# Fitting a minibinder to a strand edge and a helical face

The target, a bacterial integron gene cassette protein, presents two kinds of surface at one site. An exposed strand edge offers backbone hydrogen bonds amid acidic and hydrophobic side chains, while the neighbouring helices mix oily patches with polar groups. A binder has to cover the oily parts without depriving the polar ones of partners.

Target sequence: MILITRSFSKELTSFDSNTRFELITLISKHDRWLSKNFILLKEDGSLLIYKGYLNGKRVRVVVAKTRKGTYVPLEIFKKESRGGYNIRDDYYSPWPIERMEREIAGDLYETWEVES

Starting minibinder, 81 residues: MKETRIRVRFGNFGLPFPKPEVLEISTDNLEGAIAKLASLKSFLEKSKREGKEKTEEYLVYKFRYDLLESFLKYLIEKKNQ

Co-folded model of the target and the binder:
């Protein structure tokens, strides 16, 4: 299951349709897509935090995975919009996780499930 | 052939519109997804003619359209496997 929070959805609408399509389509294939294009950054409590790349590595995305296999995209941004910012192994920002938790508790999210 | 199903809860992100909606689509009933896409496209085109393409409501409906289009393409691929 994939959870798209209100904050993430708002950031996502500022990207072109190809970037949105790539994220949504590939995240629905989650385990195969994660192994191909994502790097595990850290474990934060019960969450696994990954970084990934879209649109020929011009776009960065951070995704949380729960123990039950729910995926929650946390951040999306263009590389150039952060001066070449590189998400390092020492990623310590708690703010996106705290915001995700508040928005989920407030029912400010969308869900989608793919079964086959 | 296995049925592939996608269940989507479309939220409204705290806006008064559009209303939250649950949609289920599958390889066994692509017609429902096609009809929903056509309805969304008609609404978006009308809204654009009315100059509403920068409103939050338009952006939510645009997001739903793009998402559903992506899922329809995915289901078509699965059906052809």
């Amino acid at each position: 299951m994939i959870l798209i929070t209100r904050s993430f959805s708002k950031e996502l609408t500022s990207f072109d349709s190809n970037t949105r399509f790539e994220l949504i389509t590939l995240i629905s294939k989650h385990d195969r897509w994660l192994s191909k294009n994502f790097i595990l950054l850290k474990e934060d409590g019960s969450l696994l935090i990954y970084k990934g790349y879209l649109n020929g590595k011009r776009v960065r995305v951070v995704v949380a995975k729960t123990r039950k296999g729910t995926y929650v995209p946390l951040e999306i941004f263009k590389k150039e919009s952060r001066g070449g910012y590189n998400i390092r192994d020492d990623y310590y920002s708690p703010w996106p996780i705290e915001r995700m938790e508040r928005e989920i508790a407030g029912d400010l999210y969308e869900t989608w499930e793919v079964e086959s | 052939m296995k049925e592939t199903r996608i269940r989507v809860r479309f939220g409204n992100f705290g806006l008064p519109f559009p209303k939250p909606e649950v949609l289920e689509i599958s390889t066994d009933n692509l017609e429902g997804a096609i009809a929903k896409l056509a309805s969304l496209k008609s609404f978006l085109e009308k809204s654009k003619r009315e100059g509403k393409e920068k409103t939050e409501e338009y952006l939510v409906y645009k997001f739903r359209y793009d998402l559903l289009e992506s899922f329809l393409k995915y289901l078509i691929e699965k059906k052809n496997q």

In the starting design, the binder's first strand pairs with target Thr111, Glu113 and Glu115, and its second helix lies against target Arg20, Phe21 and Ile24. All structures and binding outcomes here are computed, not measured. Each variant is made from the running best, initially the starting design, and compared with it.

## 1. Glu3Arg

Binder Glu3 sits in a loop and only grazes target Glu115 and Ser116. Once Glu3Arg is introduced, the binder is predicted to be neither tighter nor weaker, and the edit is not kept.

The arginine is just as peripheral, although binder Phe10 gains contact with target Glu110. Reversing a charge near an acid probably does little when the side chain stays mostly in water.

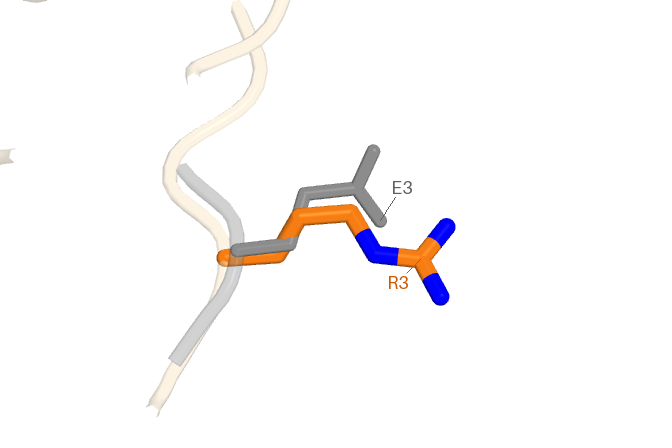
Glu3Arg, with the old binder laid onto the new pose, shows the old side chain in gray and the new in orange, while target residues, blue in other close-ups, are too distant to draw. In every panel, a dashed line is a polar contact in that particular model; some don't hold up in repeat predictions, and the text doesn't count them.

## 2. Arg7Lys + Ser70Trp

Binder Arg7 pairs through its backbone with target Glu113, and Ser70, on the second helix, rests against target Phe21. Introduced into the running best, Arg7Lys + Ser70Trp produces no net change in predicted binding. Neither edit is kept.

Lys7 preserves the strand pairing, while Trp70 leans on target Ile24 instead of Phe21. The large ring seems to trade one hydrophobic contact for another.

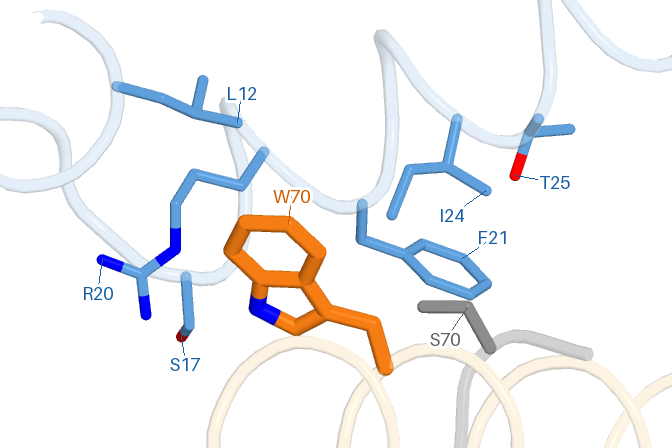
Ser70Trp is shown with target Leu12, Ser17, Arg20, Phe21, Ile24 and Thr25.

## 3. Lys62Leu + Tyr74Phe

On the binder's second helix, Lys62 lies near the like charge of target Arg20, and Tyr74 touches target Val114. The affinity forecast for Lys62Leu + Tyr74Phe points down, so the running best stands.

No reliable bound arrangement emerges, leaving no contacts to interpret. A charge and a hydroxyl are removed together, and this variant alone cannot assign the loss to either.

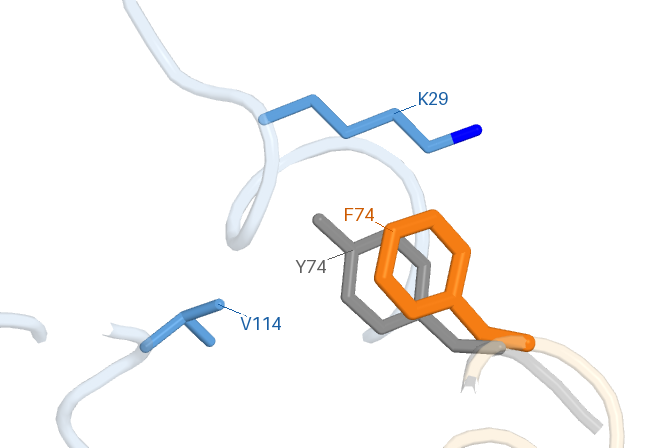
Tyr74Phe is shown with target Lys29 and Val114, the variant laid onto the earlier design's pose.

## 4. Lys62Leu

Here the only edit replaces binder Lys62, beside target Arg20, with an uncharged leucine. Predicted affinity for the Lys62Leu variant stays about the same, and it is set aside.

Leu62 finds no lasting partner, while binder Arg64 gains a salt bridge to target Glu110. The repulsion from target Arg20 is apparently minor. The previous loss therefore seems to involve Tyr74Phe in that background, alone or combined with the leucine.

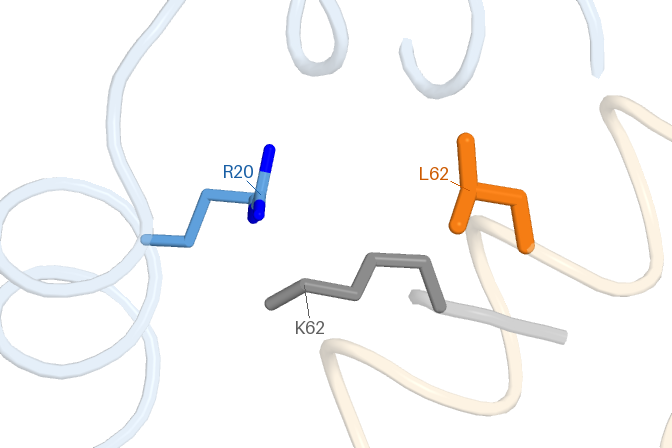
Lys62Leu is shown beside target Arg20.

## 5. Val8Phe + Lys73Tyr

Val8 on the binder's strand contacts target Trp112, and Lys73 on its second helix contacts target Phe21. With Val8Phe + Lys73Tyr, the binder is expected to hold the target about as firmly, and the pair is not carried forward.

Both new rings keep the old partners. Binder Phe10 gains target Glu110, but binder Thr4 and Tyr74 lose target Ser116 and Val114, respectively. The extra bulk may simply redistribute the packing.

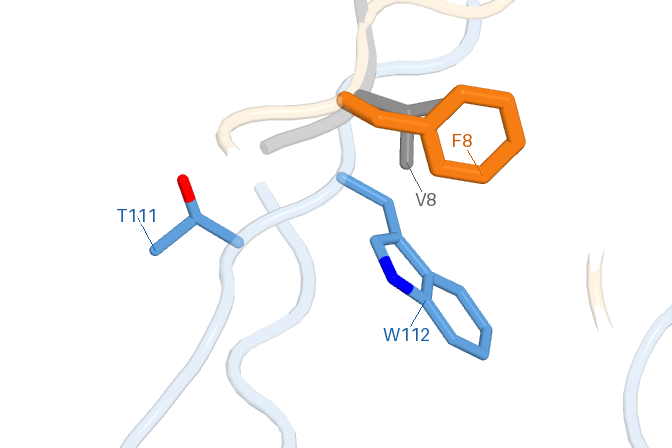
Val8Phe is shown with target Thr111 and Trp112.

## 6. Lys73Pro

Binder Lys73 lies against the ring of target Phe21. Once Lys73Pro is introduced, the design becomes a weaker binder in the prediction, and the edit is dropped.

The variant cannot be placed on the target with confidence. Proline lacks the backbone amide hydrogen that a helix uses, so it plausibly distorts this part of the binding surface.

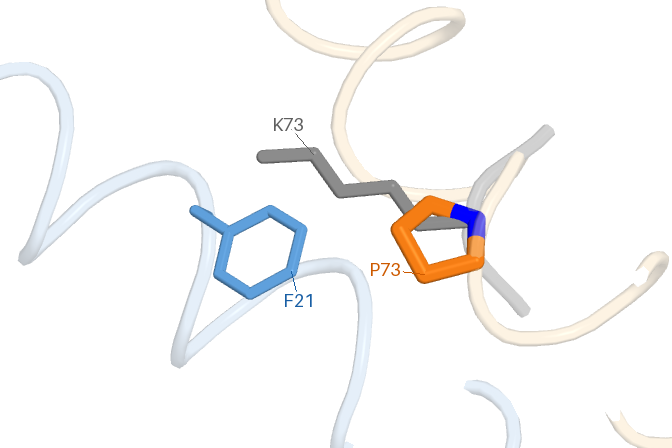
Lys73Pro is shown with target Phe21, the variant laid onto the earlier design's pose.

## 7. Ile6Lys

Binder Ile6, between two backbone-pairing positions of the strand, nestles against target Val114. Introduced into the running best, Ile6Lys produces a loss in computed binding and is not kept.

The bound geometry becomes uncertain. A likely reason is that lysine brings a charge to a hydrophobic contact, where shedding water is costly.

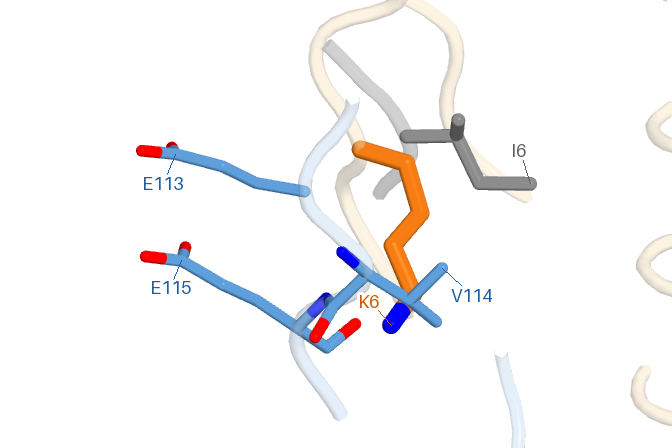
Ile6Lys is shown with target Glu113, Val114 and Glu115, the variant laid onto the earlier design's pose.

## 8. Ile6Arg

Arginine now replaces the same binder isoleucine, whose partner, target Val114, is flanked by glutamates. For Ile6Arg, the predicted affinity reads lower, and the running best is unchanged.

Again there is no dependable complex. Side chains alternate faces along a strand, so position 6 probably meets the valine while the acids point the other way.

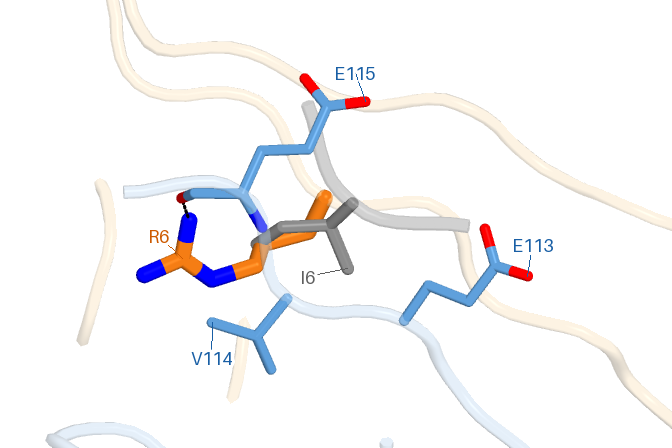
Ile6Arg is shown with target Glu113, Val114 and Glu115.

## 9. Arg7Lys

Binder Arg7, backbone-paired with target Glu113, now changes to lysine on its own. Predicted affinity for the Arg7Lys variant stays about level, so arginine remains.

Lys7 pairs in the same way. This is reasonable for a swap that preserves the charge at a contact made by the main chain.

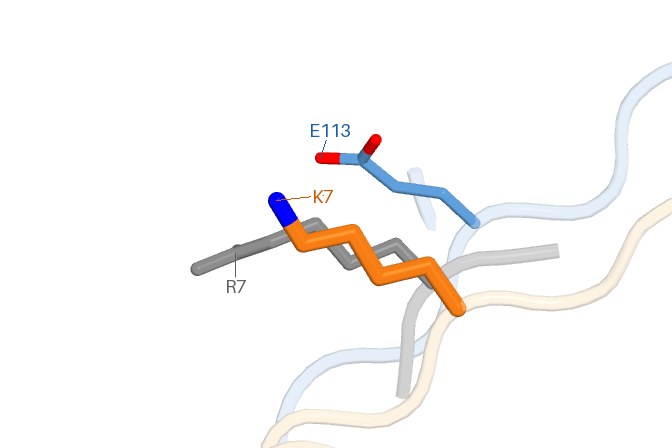
Arg7Lys is shown beside target Glu113.

## 10. Arg5Phe + Lys78Ala

Binder Arg5 shares backbone hydrogen bonding with target Glu115, while Lys78 on the second helix has no persistent target contact. With Arg5Phe + Lys78Ala, the modelled binder holds the target about as firmly. Neither edit is adopted.

Phe5 keeps the pairing and also lies against target Glu115, and Ala78 stays uninvolved. The backbone again appears to do the essential work.

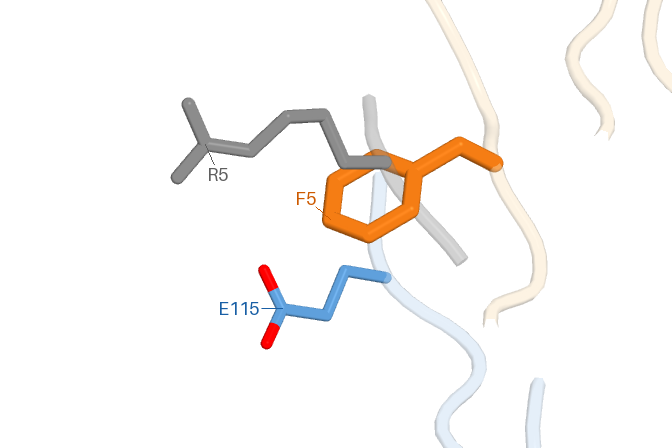
Arg5Phe is shown beside target Glu115.

## 11. Glu77Tyr

Binder Glu77, late in the second helix, makes no consistent contact with the target. Once Glu77Tyr is introduced, the binder is predicted to bind more tightly, and this variant becomes the running best.

Tyr77 reaches target Phe21, and binder Tyr74 shifts from target Val114 to Ser28. An aromatic ring probably extends the interface by covering hydrophobic surface that suits glutamate poorly.

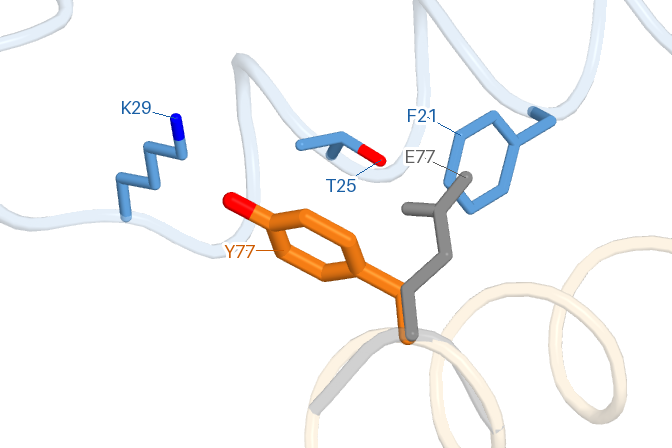
Glu77Tyr is shown with target Phe21, Thr25 and Lys29, the old binder laid onto the new pose.

## 12. Ile6Val

In the new running best, binder Ile6 touches target Trp112 as well as Val114. Introduced into this design, Ile6Val produces a loss in predicted binding, so isoleucine stays.

Val6 retains target Val114 but loses Trp112, while binder Tyr74 regains Val114. Valine is one carbon smaller, which suggests that this position needs reach as well as hydrophobicity.

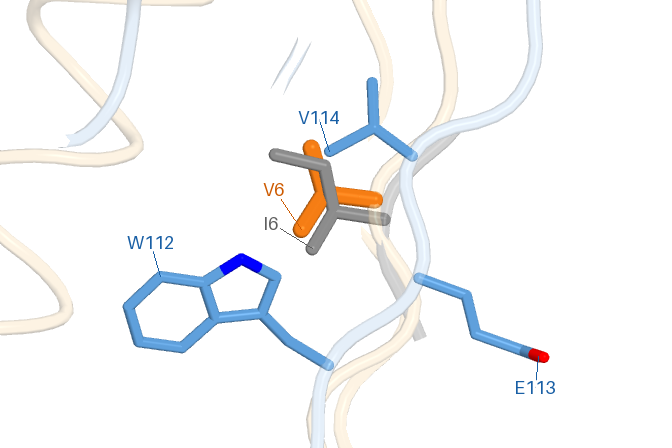
Ile6Val is shown with target Trp112, Glu113 and Val114.

## 13. Arg7Ile + Phe10Ile

On the binder's strand, Arg7 pairs with target Glu113 and Phe10 now rests on target Trp112. The affinity forecast for Arg7Ile + Phe10Ile falls, and both edits are discarded.

Ile7 maintains the backbone pairing, but Ile10 leaves the tryptophan and only brushes target Glu110. Binder Arg9 also loses a salt bridge to target Asp107. Lost aromatic packing is a plausible cause, though neither edit is tested alone.

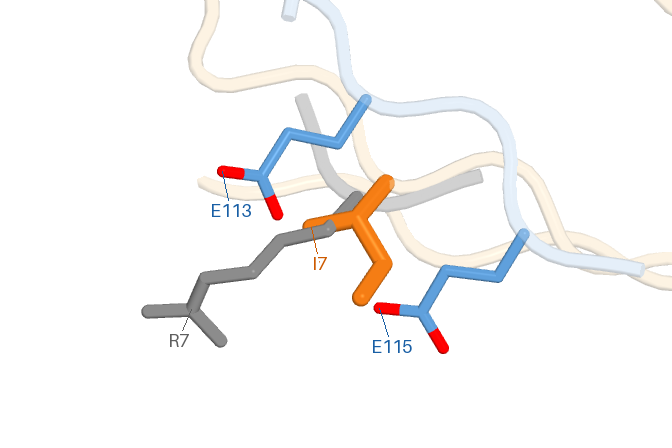
Arg7Ile is shown with target Glu113 and Glu115.

## 14. Pro20Lys

Binder Pro20 sits in a loop with no regular partner on the target. Predicted affinity for the Pro20Lys variant goes up, and the edit joins Glu77Tyr in the running best.

Lys20 forms a salt bridge with target Asp107, which binder Arg9 gives up. Lysine may be better placed to meet this acid, or removing proline may relax the loop. The exchange of partners does not by itself explain the gain.

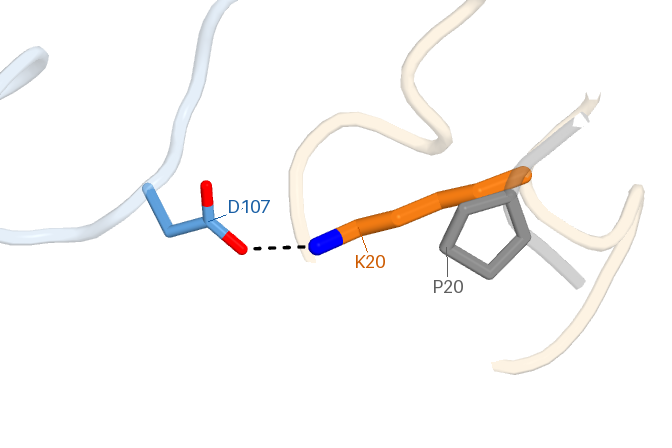
Pro20Lys is shown beside target Asp107.

## 15. Lys73Arg + Tyr74Phe

Binder Lys73 now hydrogen-bonds to target Ser17 and rests on Phe21. Binder Tyr74 contacts target Phe21, Ile24, Thr25, Ser28 and Val114. With Lys73Arg + Tyr74Phe, the binder is predicted to hold the target far more firmly, and both edits enter the running best.

Arg73 keeps the lysine's contacts and adds hydrogen bonds to target Asn18 and the backbone of Ser17. Phe74 retains target Thr25, Ser28 and Val114, while binder Ile6, Val8 and Phe10 pick up packing against target Trp112.

Arginine's broad guanidinium group can serve several acceptors at once, which may help seat the helix. Still, the credit belongs to the pair. Tyr74Phe also occurs in the unfavorable third variant, so its effect may depend on its surroundings.

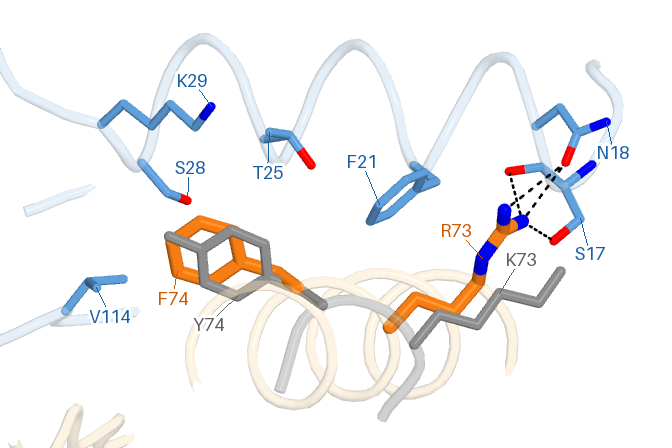
Lys73Arg + Tyr74Phe is shown with target Ser17, Asn18, Phe21, Thr25, Ser28, Lys29 and Val114.

## 16. Lys20Tyr

Binder Lys20 links its loop to target Asp107 through a salt bridge. Once Lys20Tyr is introduced, the design becomes a far weaker binder in the prediction, and lysine is retained.

Tyr20 makes no stable target contact and has no positive charge to offer the acid. Since tyrosine also replaces the original proline, the result suggests that lysine's charge matters beyond any freeing of the loop.

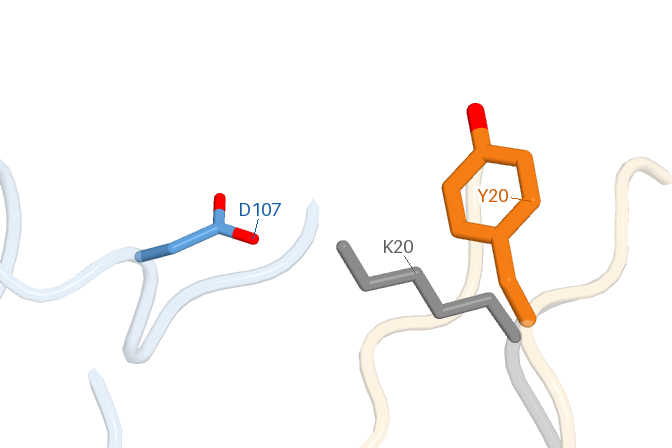
Lys20Tyr is shown with target Asp107.

## 17. Arg73Ile

Binder Arg73 hydrogen-bonds to target Ser17 and Asn18 while lying against Phe21. Introduced into the running best, Arg73Ile produces a large loss in predicted binding and is not kept.

Ile73 still touches target Phe21, but the hydrogen bonds vanish. Binder Thr4 loses its hydrogen bond to target Ser116, and binder Ile6 and Phe10 leave target Trp112. New contacts from binder Phe13 to target Ser9 and from binder Phe63 to target Leu12 do not compensate. Hydrophobic contact alone seems insufficient here, perhaps because the polar bonds help position the whole binder.

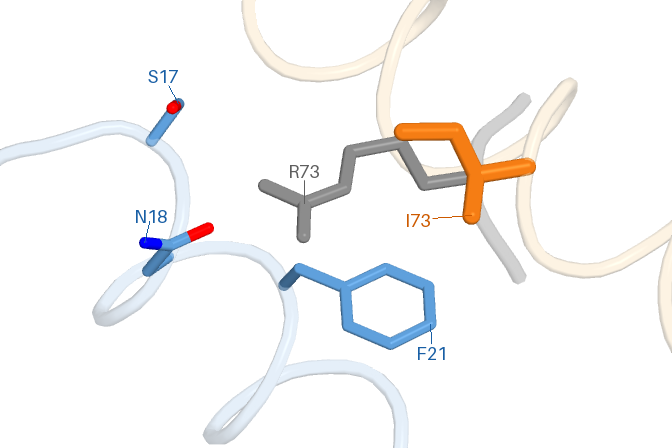
Arg73Ile is shown with target Ser17, Asn18 and Phe21.

## What the target wants from a binder

The best design overall carries Pro20Lys + Lys73Arg + Tyr74Phe + Glu77Tyr. It is predicted to bind far better than the start, with a confidently modelled interface.

Final sequence: MKETRIRVRFGNFGLPFPKKEVLEISTDNLEGAIAKLASLKSFLEKSKREGKEKTEEYLVYKFRYDLLESFLRFLIYKKNQ

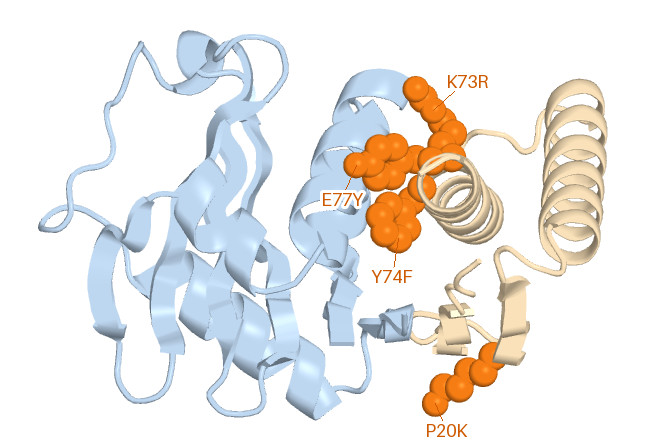
The whole final complex shows the target in pale blue and the binder in pale orange, with side chains that differ from the start as orange spheres.

The predictions favor a binder strand whose positions 5, 7 and 9 pair through the backbone with target Glu115, Glu113 and Thr111. Positions 5 and 7 tolerate some substitution. On the alternate face, binder Ile6, Val8 and Phe10 supply hydrophobic cover for target Trp112, with isoleucine preferred at 6 over the smaller or charged residues tried.

Along the binder's helix, the favored combination is Arg73, which meets target Phe21 and the polar groups of Ser17 and Asn18, together with Phe74 and Tyr77. In the final complex, that tyrosine has changed partners, touching and hydrogen-bonding to target Lys29. Binder Leu67 and Phe71 add packing on target Trp112, and binder Asp66 and Glu69 form salt bridges with target Arg20, though no variant tests them. In the binder's loop, the predictions favor a positive lysine at position 20, facing target Asp107.

The changes to avoid are charge or reduced reach at binder position 6, proline within the contact helix, and edits that remove the polar interactions of Lys20 or Arg73. Extra bulk that only keeps or swaps an existing contact brings no predicted benefit in the combinations tried.